Client: The target is a VRR-NUC domain-containing protein from Spirochaetia: MEASFEGFTEEQKEEYKRCARLVHQAFLRAEPISGGFRLYLNAGRPSTDAPVSQVDGRTDFLLTKQDLQSFARLEMKACPFLTLTPAEKQETLILDMVESPEAQGFLQSHLKSYGYL

The starting binder is a nanobody, numbered sequentially along its chain: EVQLVESGGGLVQPGGSLRLSCAASRFTANFPLMYWVRQAPGKGLEWVSEINVAGGITKYPDSVKGRFTISRDNAKNTLYLQMNSLRPEDTAVYYCAAKAFVDVIPGGPITKDYRGQGTLVTVSS

Co-folded model of the target and the binder:
């Protein structure tokens, strides 16, 4: 099973990269669930009192539920063997990631490449 | 680009302790992996410890396990190495290193490796 940008417009590739960066910056922890993993994501500001960005003049954006939904949609387009279910619980965003039986092992390797496992 | 600057090295007697720090110029939350390597005089690089982005997975070779502890504080963009029960064979230049995201594609992140300039640790009577 392989993930790819096949069928993506340039706008979709840029949106994917934008959303994936926001998800990574918001990452708190992962835990196993049936058939995959649950990611816990921070929906608030970074945990510092400093301005969001003071080094290069750019402001990091906070992950929204809409960004997470866009990420999930595009990730499933690139990885049709995954089912991604975003949710929100109080101050935390949640992403359940489940892989098809034929793709067993993909999520372990994929999440390790991001340093989540 | 990313700059990594080590500090905390010095001269210490056998059995002593040192704490190394590594300051990163970018948010370390963008580093899926950070690690320490060392180079003893006349030897090649030796992997010493590694830690994942969340800090929950740490790894050590047998030569330092139980004596060295790696940790990271992403809020301060800093990696640490606590070295206890130091031995003369721990004498080396210690380098902070990281894999940082350059790009993200559906198969996973594309990363680049960075390494600092090192800090000298000397363990001698």
């Amino acid at each position: 099973m392989e993930a790819s940008f096949e069928g993506f417009t340039e706008e979709q590739k840029e949106e994917y990269k934008r959303c994936a960066r926001l998800v990574h910056q918001a990452f708190l922890r992962a835990e196993p669930i049936s058939g995959g993993f649950r990611l816990y994501l921070n929906a608030g500001r970074p945990s510092t009192d400093a301005p969001v960005s003071q080094v290069d003049g750019r402001t990091d954006f906070l992950l929204t539920k809409q960004d997470l939904q866009s990420f999930a949609r595009l990730e499933m387009k690139a990885c049709p063997f995954l089912t991604l279910t975003p949710a929100e619980k109080q101050e935390t965003l949640i992403l359940d990631m489940v892989e098809s039986p034929e793709a067993q092992g993909f999520l372990q390797s994929h999440l390790k490449s991001y340093g989540y496992l | 680009e990313v700059q990594l600057v080590e500090s905390g090295g010095g001269l210490v007697q056998p059995g002593g302790s040192l704490r190394l720090s590594c300051a990163a110029s970018r948010f370390t939350a963008n580093f899926p992996l950070m690690y320490w390597v060392r180079q003893a005089p006349g030897k090649g690089l030796e992997w010493v410890s590694e830690i994942n982005v969340a800090g929950g997975i740490t790894k050590y070779p047998d030569s330092v396990k139980g004596r060295f502890t790696i940790s990271r504080d992403n809020a301060k963009n800093t990696l640490y190495l606590q070295m206890n029960s130091l031995r003369p064979e721990d004498t080396a230049v210690y380098y902070c290193a990281a894999k940082a995201f350059v790009d993200v594609i559906p198969g996973g992140p594309i990363t680049k490796d960075y390494r600092g300039q090192g800090t000298l640790v000397t363990v001698s009577s």

All structures and effects on binding here are computed, not measured.

The first mutant changes binder isoleucine 105 to threonine and proline 106 to alanine, both in CDR3. Ile105 touches target Phe5, while Pro106 nestles against target Ala3, Ser4, Phe5, Tyr16 and Ala78. Is it predicted to bind more tightly than the start?

Consultant: No, less tightly, and it has no reliable modelled pose. Losing proline's rigid ring may loosen the loop, though the edits aren't tested separately. The start remains the current lead.

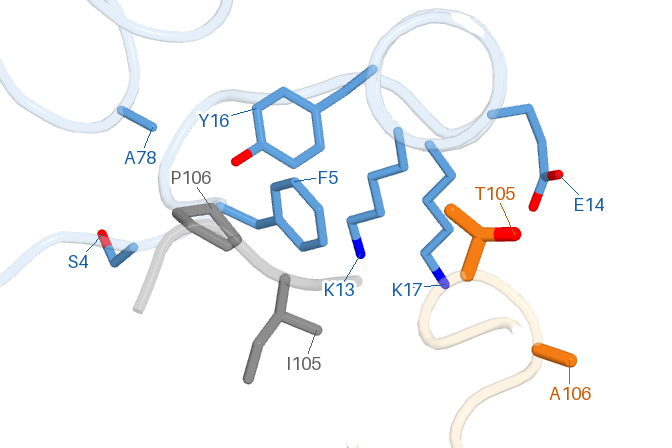
Isoleucine 105 to threonine and proline 106 to alanine, overlaid on the earlier pose near target Ser4, Phe5 and Tyr16, with old side chains gray, new ones orange and target residues blue. Here and below, any dashes link polar atoms that lie close in one sampled model; the text goes by what most predictions agree on, which may be fewer bonds.

Client: CDR3's Pro109 rests on target Ser113 and Tyr114. Does proline 109 to leucine improve predicted binding?

Consultant: No, it's roughly neutral. Leu109 reaches target His24 and keeps Tyr114, but binder Phe101 and Val104 lose their contacts with that tyrosine. Gains and losses seem to cancel, and the current lead stays.

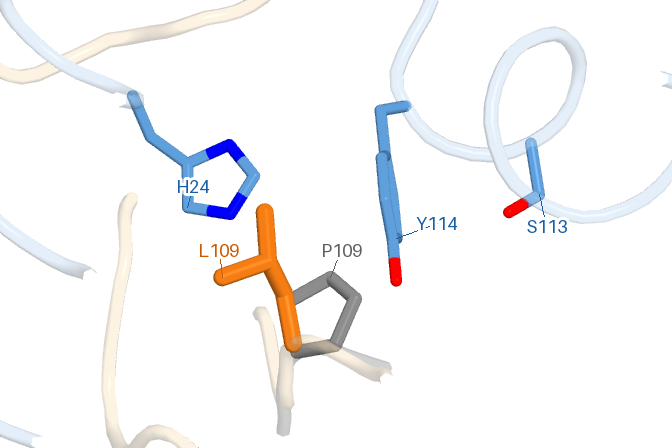
Proline 109 to leucine, with target His24, Ser113 and Tyr114.

Client: Back to binder Pro106, which lies against the target's N-terminal loop. Could proline 106 to leucine give a tighter hold?

Consultant: No, a looser hold is predicted, with no convincing pose, so the edit is dropped. Leucine is hydrophobic too, which suggests that proline's compact shape or backbone restraint is what matters.

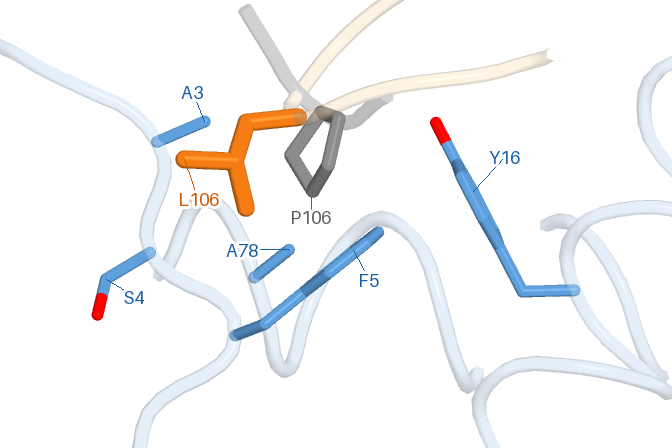
Proline 106 to leucine, with target Ala3, Ser4, Phe5, Tyr16 and Ala78.

Client: Take alanine 29 to tryptophan in CDR1, together with proline 109 to leucine. Ala29's backbone hydrogen-bonds to target His24, and Pro109 touches target Ser113 and Tyr114. Stronger binder, weaker binder or no change?

Consultant: A stronger binder, by prediction, and both edits enter the current lead. The pose shifts: Trp29 lies against target Gln25, while Leu109 contacts target His24 and Tyr114, with a backbone hydrogen bond to the latter. Binder Gly107 gains a backbone bond to target Tyr16. Since Leu109 alone is neutral, the tryptophan probably makes the difference, perhaps in concert with it.

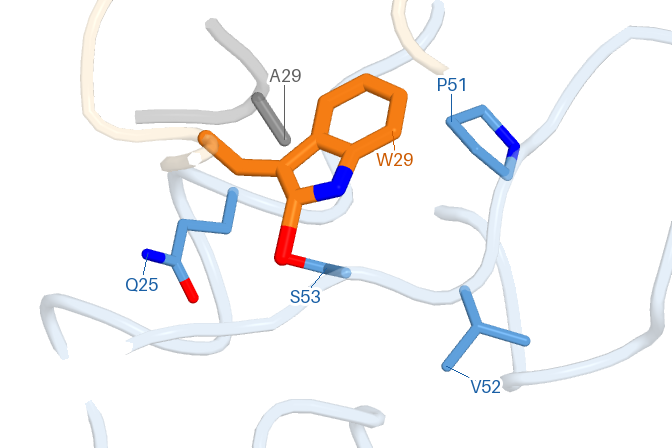
Alanine 29 to tryptophan, with the old binder overlaid on the new pose near target Gln25, Pro51, Val52 and Ser53.

Client: CDR1's Pro32 only grazes target Tyr114 and Tyr116, and CDR3's Lys99 just reaches target Ser113. Is binding impaired by proline 32 to leucine with lysine 99 to proline?

Consultant: Yes, predicted binding is severely impaired, and the pair is discarded. No dependable pose emerges, so contacts can't explain it. A proline near the base of CDR3 might distort that loop.

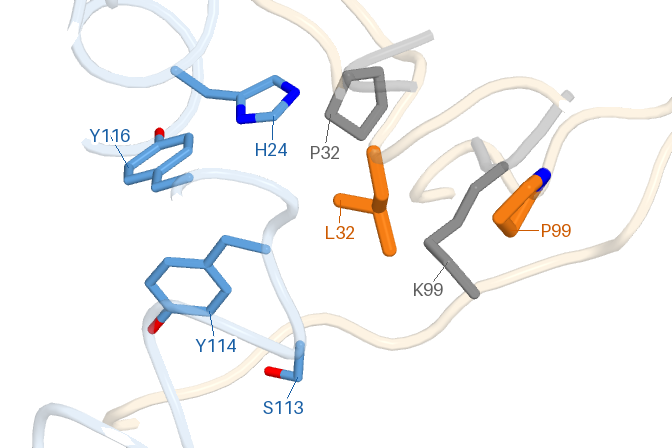
Proline 32 to leucine and lysine 99 to proline, with target His24, Ser113, Tyr114 and Tyr116.

Client: Now proline 32 to leucine comes with isoleucine 105 to threonine. Pro32 skims those same target tyrosines, and Ile105's backbone bonds to target Tyr16. Which way does predicted affinity shift?

Consultant: Upward, and this mutant becomes the current lead. In a shifted pose, Leu32 meets target His24, while Thr105 only brushes target Phe5 and Tyr16. Binder Phe101 moves from target His24 to Arg21. Leucine's reach toward the target helix may help, though neither edit is isolated. Both appear in earlier losing pairs, which casts suspicion on their partners there, Pro99 and Ala106.

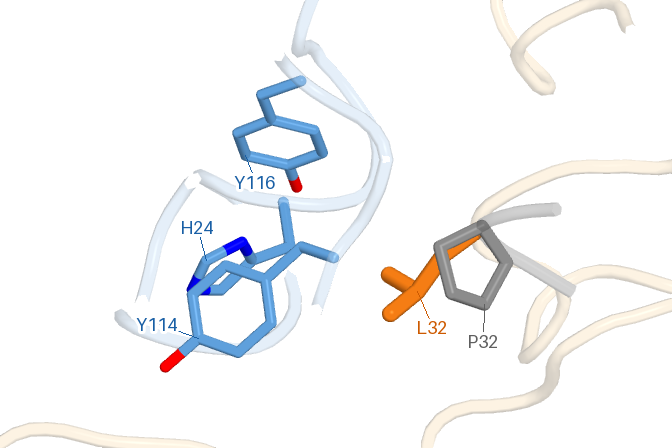
Proline 32 to leucine, with target His24, Tyr114 and Tyr116.

Client: Next are phenylalanine 27 to leucine in CDR1 and valine 104 to leucine in CDR3. Binder Phe27 has no consistent target contact, and Val104 sits against target Tyr16 and Lys17. Does this mutant bind more tightly than the current lead?

Consultant: No, it's predicted to bind less tightly and isn't kept. Leu27 hardly reaches target Asp56, while Leu104 keeps valine's partners and adds target Ala20. These contacts don't account for the loss.

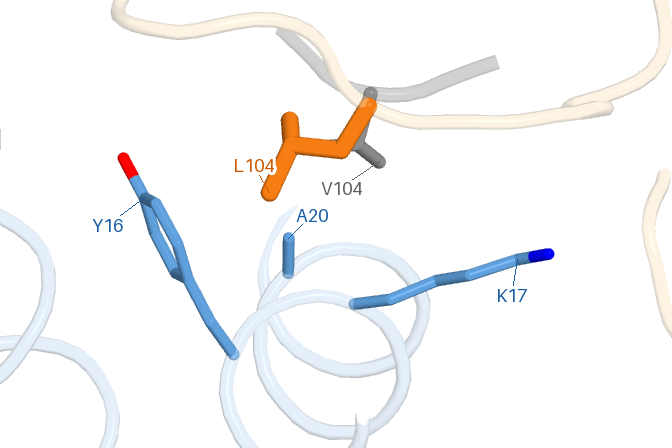
Valine 104 to leucine, with target Tyr16, Lys17 and Ala20.

Client: Does tryptophan 29 to leucine with valine 104 to leucine improve binding? Binder Trp29's backbone bonds to target Gln25, and Val104 still touches target Tyr16 and Lys17.

Consultant: No, it makes predicted binding far worse, so the current lead stands. Leu29 lies against target Asp56 and Arg58, charged company for a greasy side chain, and Leu104 retains valine's contacts. This mutant and the previous one share Leu104, so the smaller valine may fit better, but that is unproven.

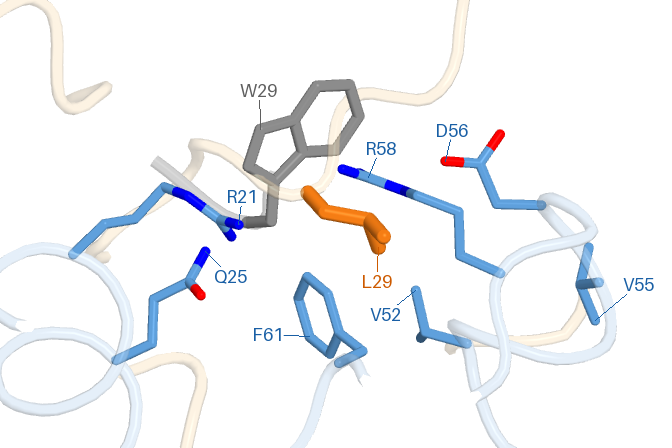
Tryptophan 29 to leucine, with target Arg21, Gln25, Asp56, Arg58 and Phe61.

Client: CDR1's Phe31 makes no lasting contact, and CDR2's Asn52 lightly touches target Phe27 and Leu28. Could phenylalanine 31 to isoleucine with asparagine 52 to arginine tighten the hold?

Consultant: Yes, a tighter hold is predicted, and both join the current lead. The pose moves, with Ile31 grazing target Gln25. Arg52 lies against target Phe27 and Tyr116 and hydrogen-bonds to the backbone of target Gly115. Arginine's length and flat guanidinium group suit aromatic neighbours, a plausible explanation, although Ile31 may contribute.

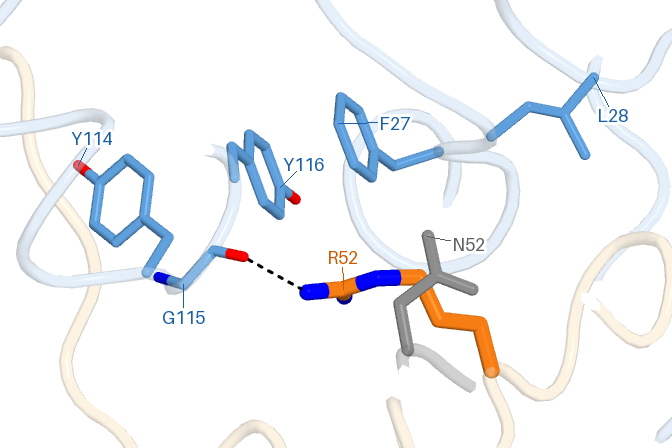
Asparagine 52 to arginine, with target Phe27, Leu28, Gly115 and Tyr116.

Client: CDR2's Ala54 touches target Ala26, and binder Pro106 covers target Ala3, Ser4 and Phe5. Where does alanine 54 to valine with proline 106 to alanine belong: stronger, weaker or unchanged?

Consultant: Much weaker in the predictions, so neither is kept. Val54 adds target Gln25 and Asn42, and Ala106 keeps proline's partners. However, binder Trp29 loses its backbone bonds to target Arg21 and Gln25, and Leu32 leaves target His24. Valine's bulk may displace CDR1, or alanine may slacken CDR3.

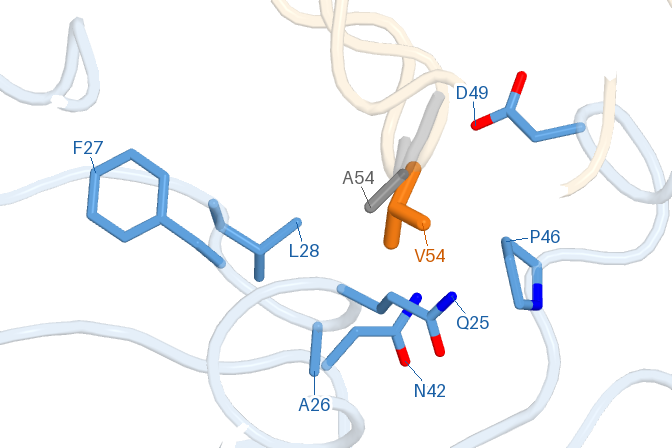
Alanine 54 to valine, with target Gln25, Ala26 and Asn42.

Client: CDR3's Val102 makes only glancing contact with target Lys17. Is binding impaired by valine 102 to tryptophan?

Consultant: Yes, predicted binding is impaired, and valine stays. Trp102 finds no stable partner. Despite gains elsewhere, binder Phe101 loses target Lys17, and CDR1 loses contacts with target Arg21 and Gln25. The large ring seems to unsettle the interface without joining it.

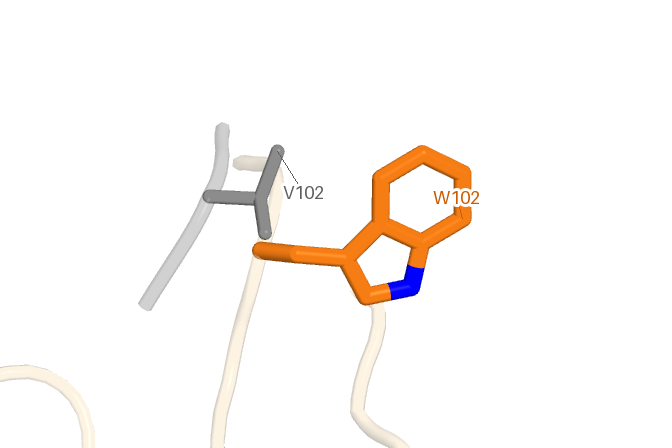
Valine 102 to tryptophan, with no target residue near enough to be drawn.

Client: CDR1's Asn30 skims target Arg21 and Gln25, and CDR3's Gly107 bonds through its backbone to target Tyr16. Which way do asparagine 30 to methionine and glycine 107 to glutamine move affinity?

Consultant: Downward; computed affinity drops sharply, and the current lead is unchanged. Met30 rests on target Arg21, while Gln107 bonds to the backbone of target Ala3 and, through its own backbone, to target His110. Binder Phe101 again loses target Lys17. The loop may need glycine's small size and flexibility, though methionine could share the blame.

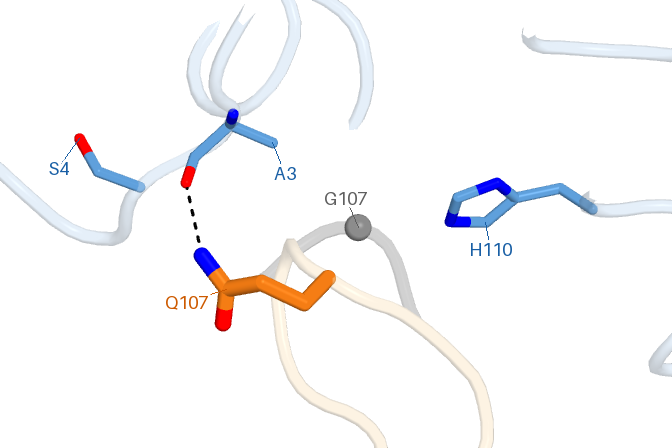
Glycine 107 to glutamine, with the old binder overlaid on the new pose near target Ala3, Ser4 and His110.

Client: Consider tryptophan 29 to valine with proline 106 to threonine. Binder Trp29 touches target Phe61 and makes backbone bonds to target Arg21 and Gln25, while Pro106 sits on the target's N-terminal loop. Does this mutant bind more tightly?

Consultant: No, it's expected to bind far less tightly and is set aside. There is no trustworthy pose to inspect, but the result fits the other losses that accompany replacing Pro106.

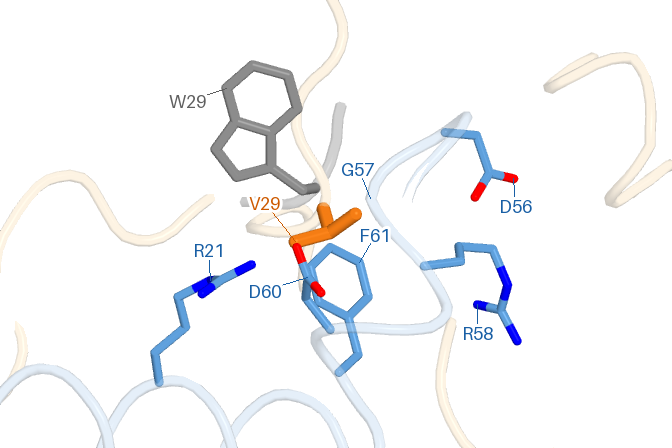
Tryptophan 29 to valine, overlaid on the earlier pose near target Arg21, Asp56, Arg58 and Phe61.

Client: Binder Val104 contacts target Tyr16 and Lys17, and Pro106 contacts target Ala3, Ser4 and Phe5. Does valine 104 to phenylalanine with proline 106 to leucine improve binding?

Consultant: No, predicted binding is far worse, and neither edit carries forward. The binder can't be placed with confidence. Leu106 alone already hurts the starting design, so phenylalanine's share is unclear.

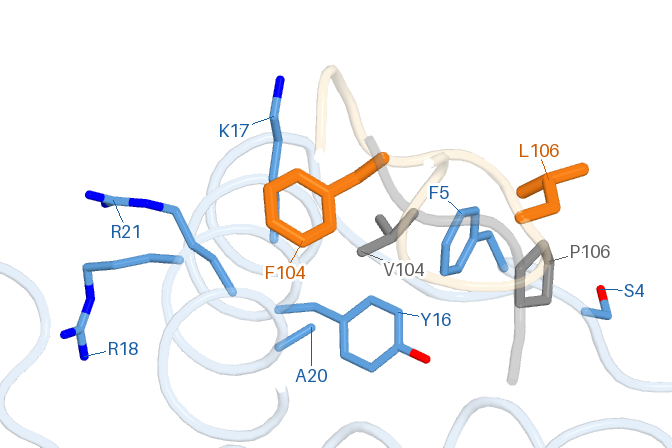
Valine 104 to phenylalanine and proline 106 to leucine, overlaid on the earlier pose near target Phe5, Tyr16, Lys17 and Ala20.

Client: Could tryptophan 29 to glutamine alone give a tighter hold? Binder Trp29 still leans on target Phe61, with its backbone bonded to target Arg21 and Gln25.

Consultant: Yes, the modelled hold is tighter, making this the current lead. Gln29 keeps the backbone bonds and gives up target Phe61, so the ring appears dispensable in this pose. A flexible polar side chain may better suit the charged target residues nearby.

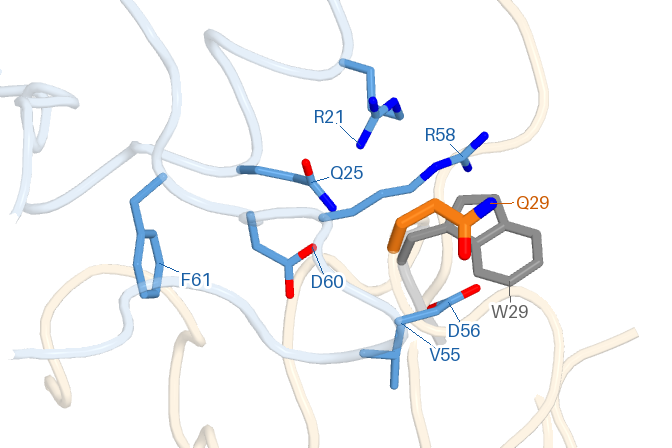
Tryptophan 29 to glutamine, with target Arg21, Gln25, Asp56, Arg58 and Phe61.

Client: Binder Thr105 brushes target Phe5 and Tyr16, and Gly107's backbone bonds to target Tyr16 and Tyr114. Is the mutant with threonine 105 to glycine and glycine 107 to tyrosine stronger, weaker or unchanged?

Consultant: A much weaker binder is predicted, with no settled pose, and the current lead stays. Tyrosine may crowd the place where glycine approaches the target, and a new glycine at 105 may make the loop too floppy.

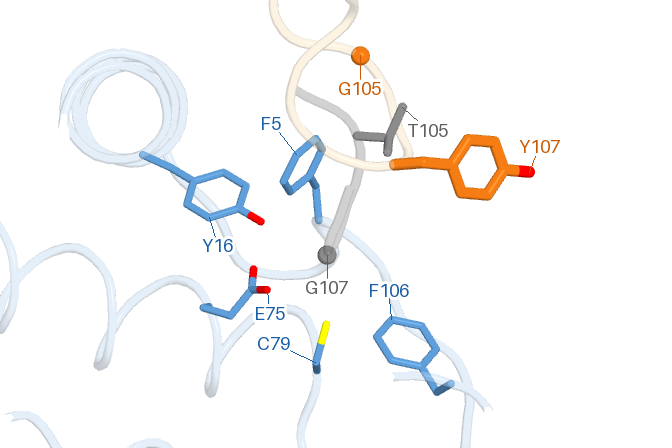
Threonine 105 to glycine and glycine 107 to tyrosine, overlaid on the earlier pose near target Phe5, Tyr16, Glu75 and Phe106.

Client: Which design is best overall?

Consultant: The current lead: EVQLVESGGGLVQPGGSLRLSCAASRFTQNILLMYWVRQAPGKGLEWVSEIRVAGGITKYPDSVKGRFTISRDNAKNTLYLQMNSLRPEDTAVYYCAAKAFVDVTPGGLITKDYRGQGTLVTVSS

Relative to the start, it carries alanine 29 to glutamine, phenylalanine 31 to isoleucine, proline 32 to leucine, asparagine 52 to arginine, isoleucine 105 to threonine and proline 109 to leucine. Its predicted binding is far better, and its interface is modelled with confidence.

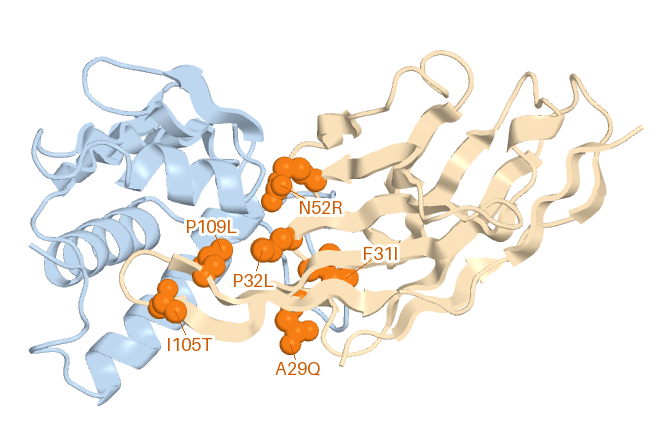
The whole final complex, with the target pale blue, the binder pale orange and side chains that differ from the start as orange spheres.

Client: What does this target want from a binder?

Consultant: The predictions favor a CDR3 that hugs the target helix: aromatic Phe101 on target Lys17, Ala20 and Arg21, acidic Asp103 in a salt bridge with target Lys17, and compact Val104 on target Tyr16 and Lys17. Rigid Pro106 covers the target's N-terminal loop, Gly107 offers its backbone to target Tyr16 and Tyr114, and hydrophobic Leu109 meets target His24 and Tyr114.

In CDR1, they favor polar Gln29, its backbone bonded to target Arg21 and Gln25, alongside aliphatic Ile31 and Leu32 near target His24 and Gln25. In CDR2, they favor long Arg52 against target Phe27 and Tyr116, and small Ala54 against target Ala26 and Phe61.

They argue against replacing binder Pro106 or putting tryptophan at 102. On the less certain evidence of paired edits, they also disfavor proline at 99, leucine or valine at 29, and larger side chains at 54, 104 and 107.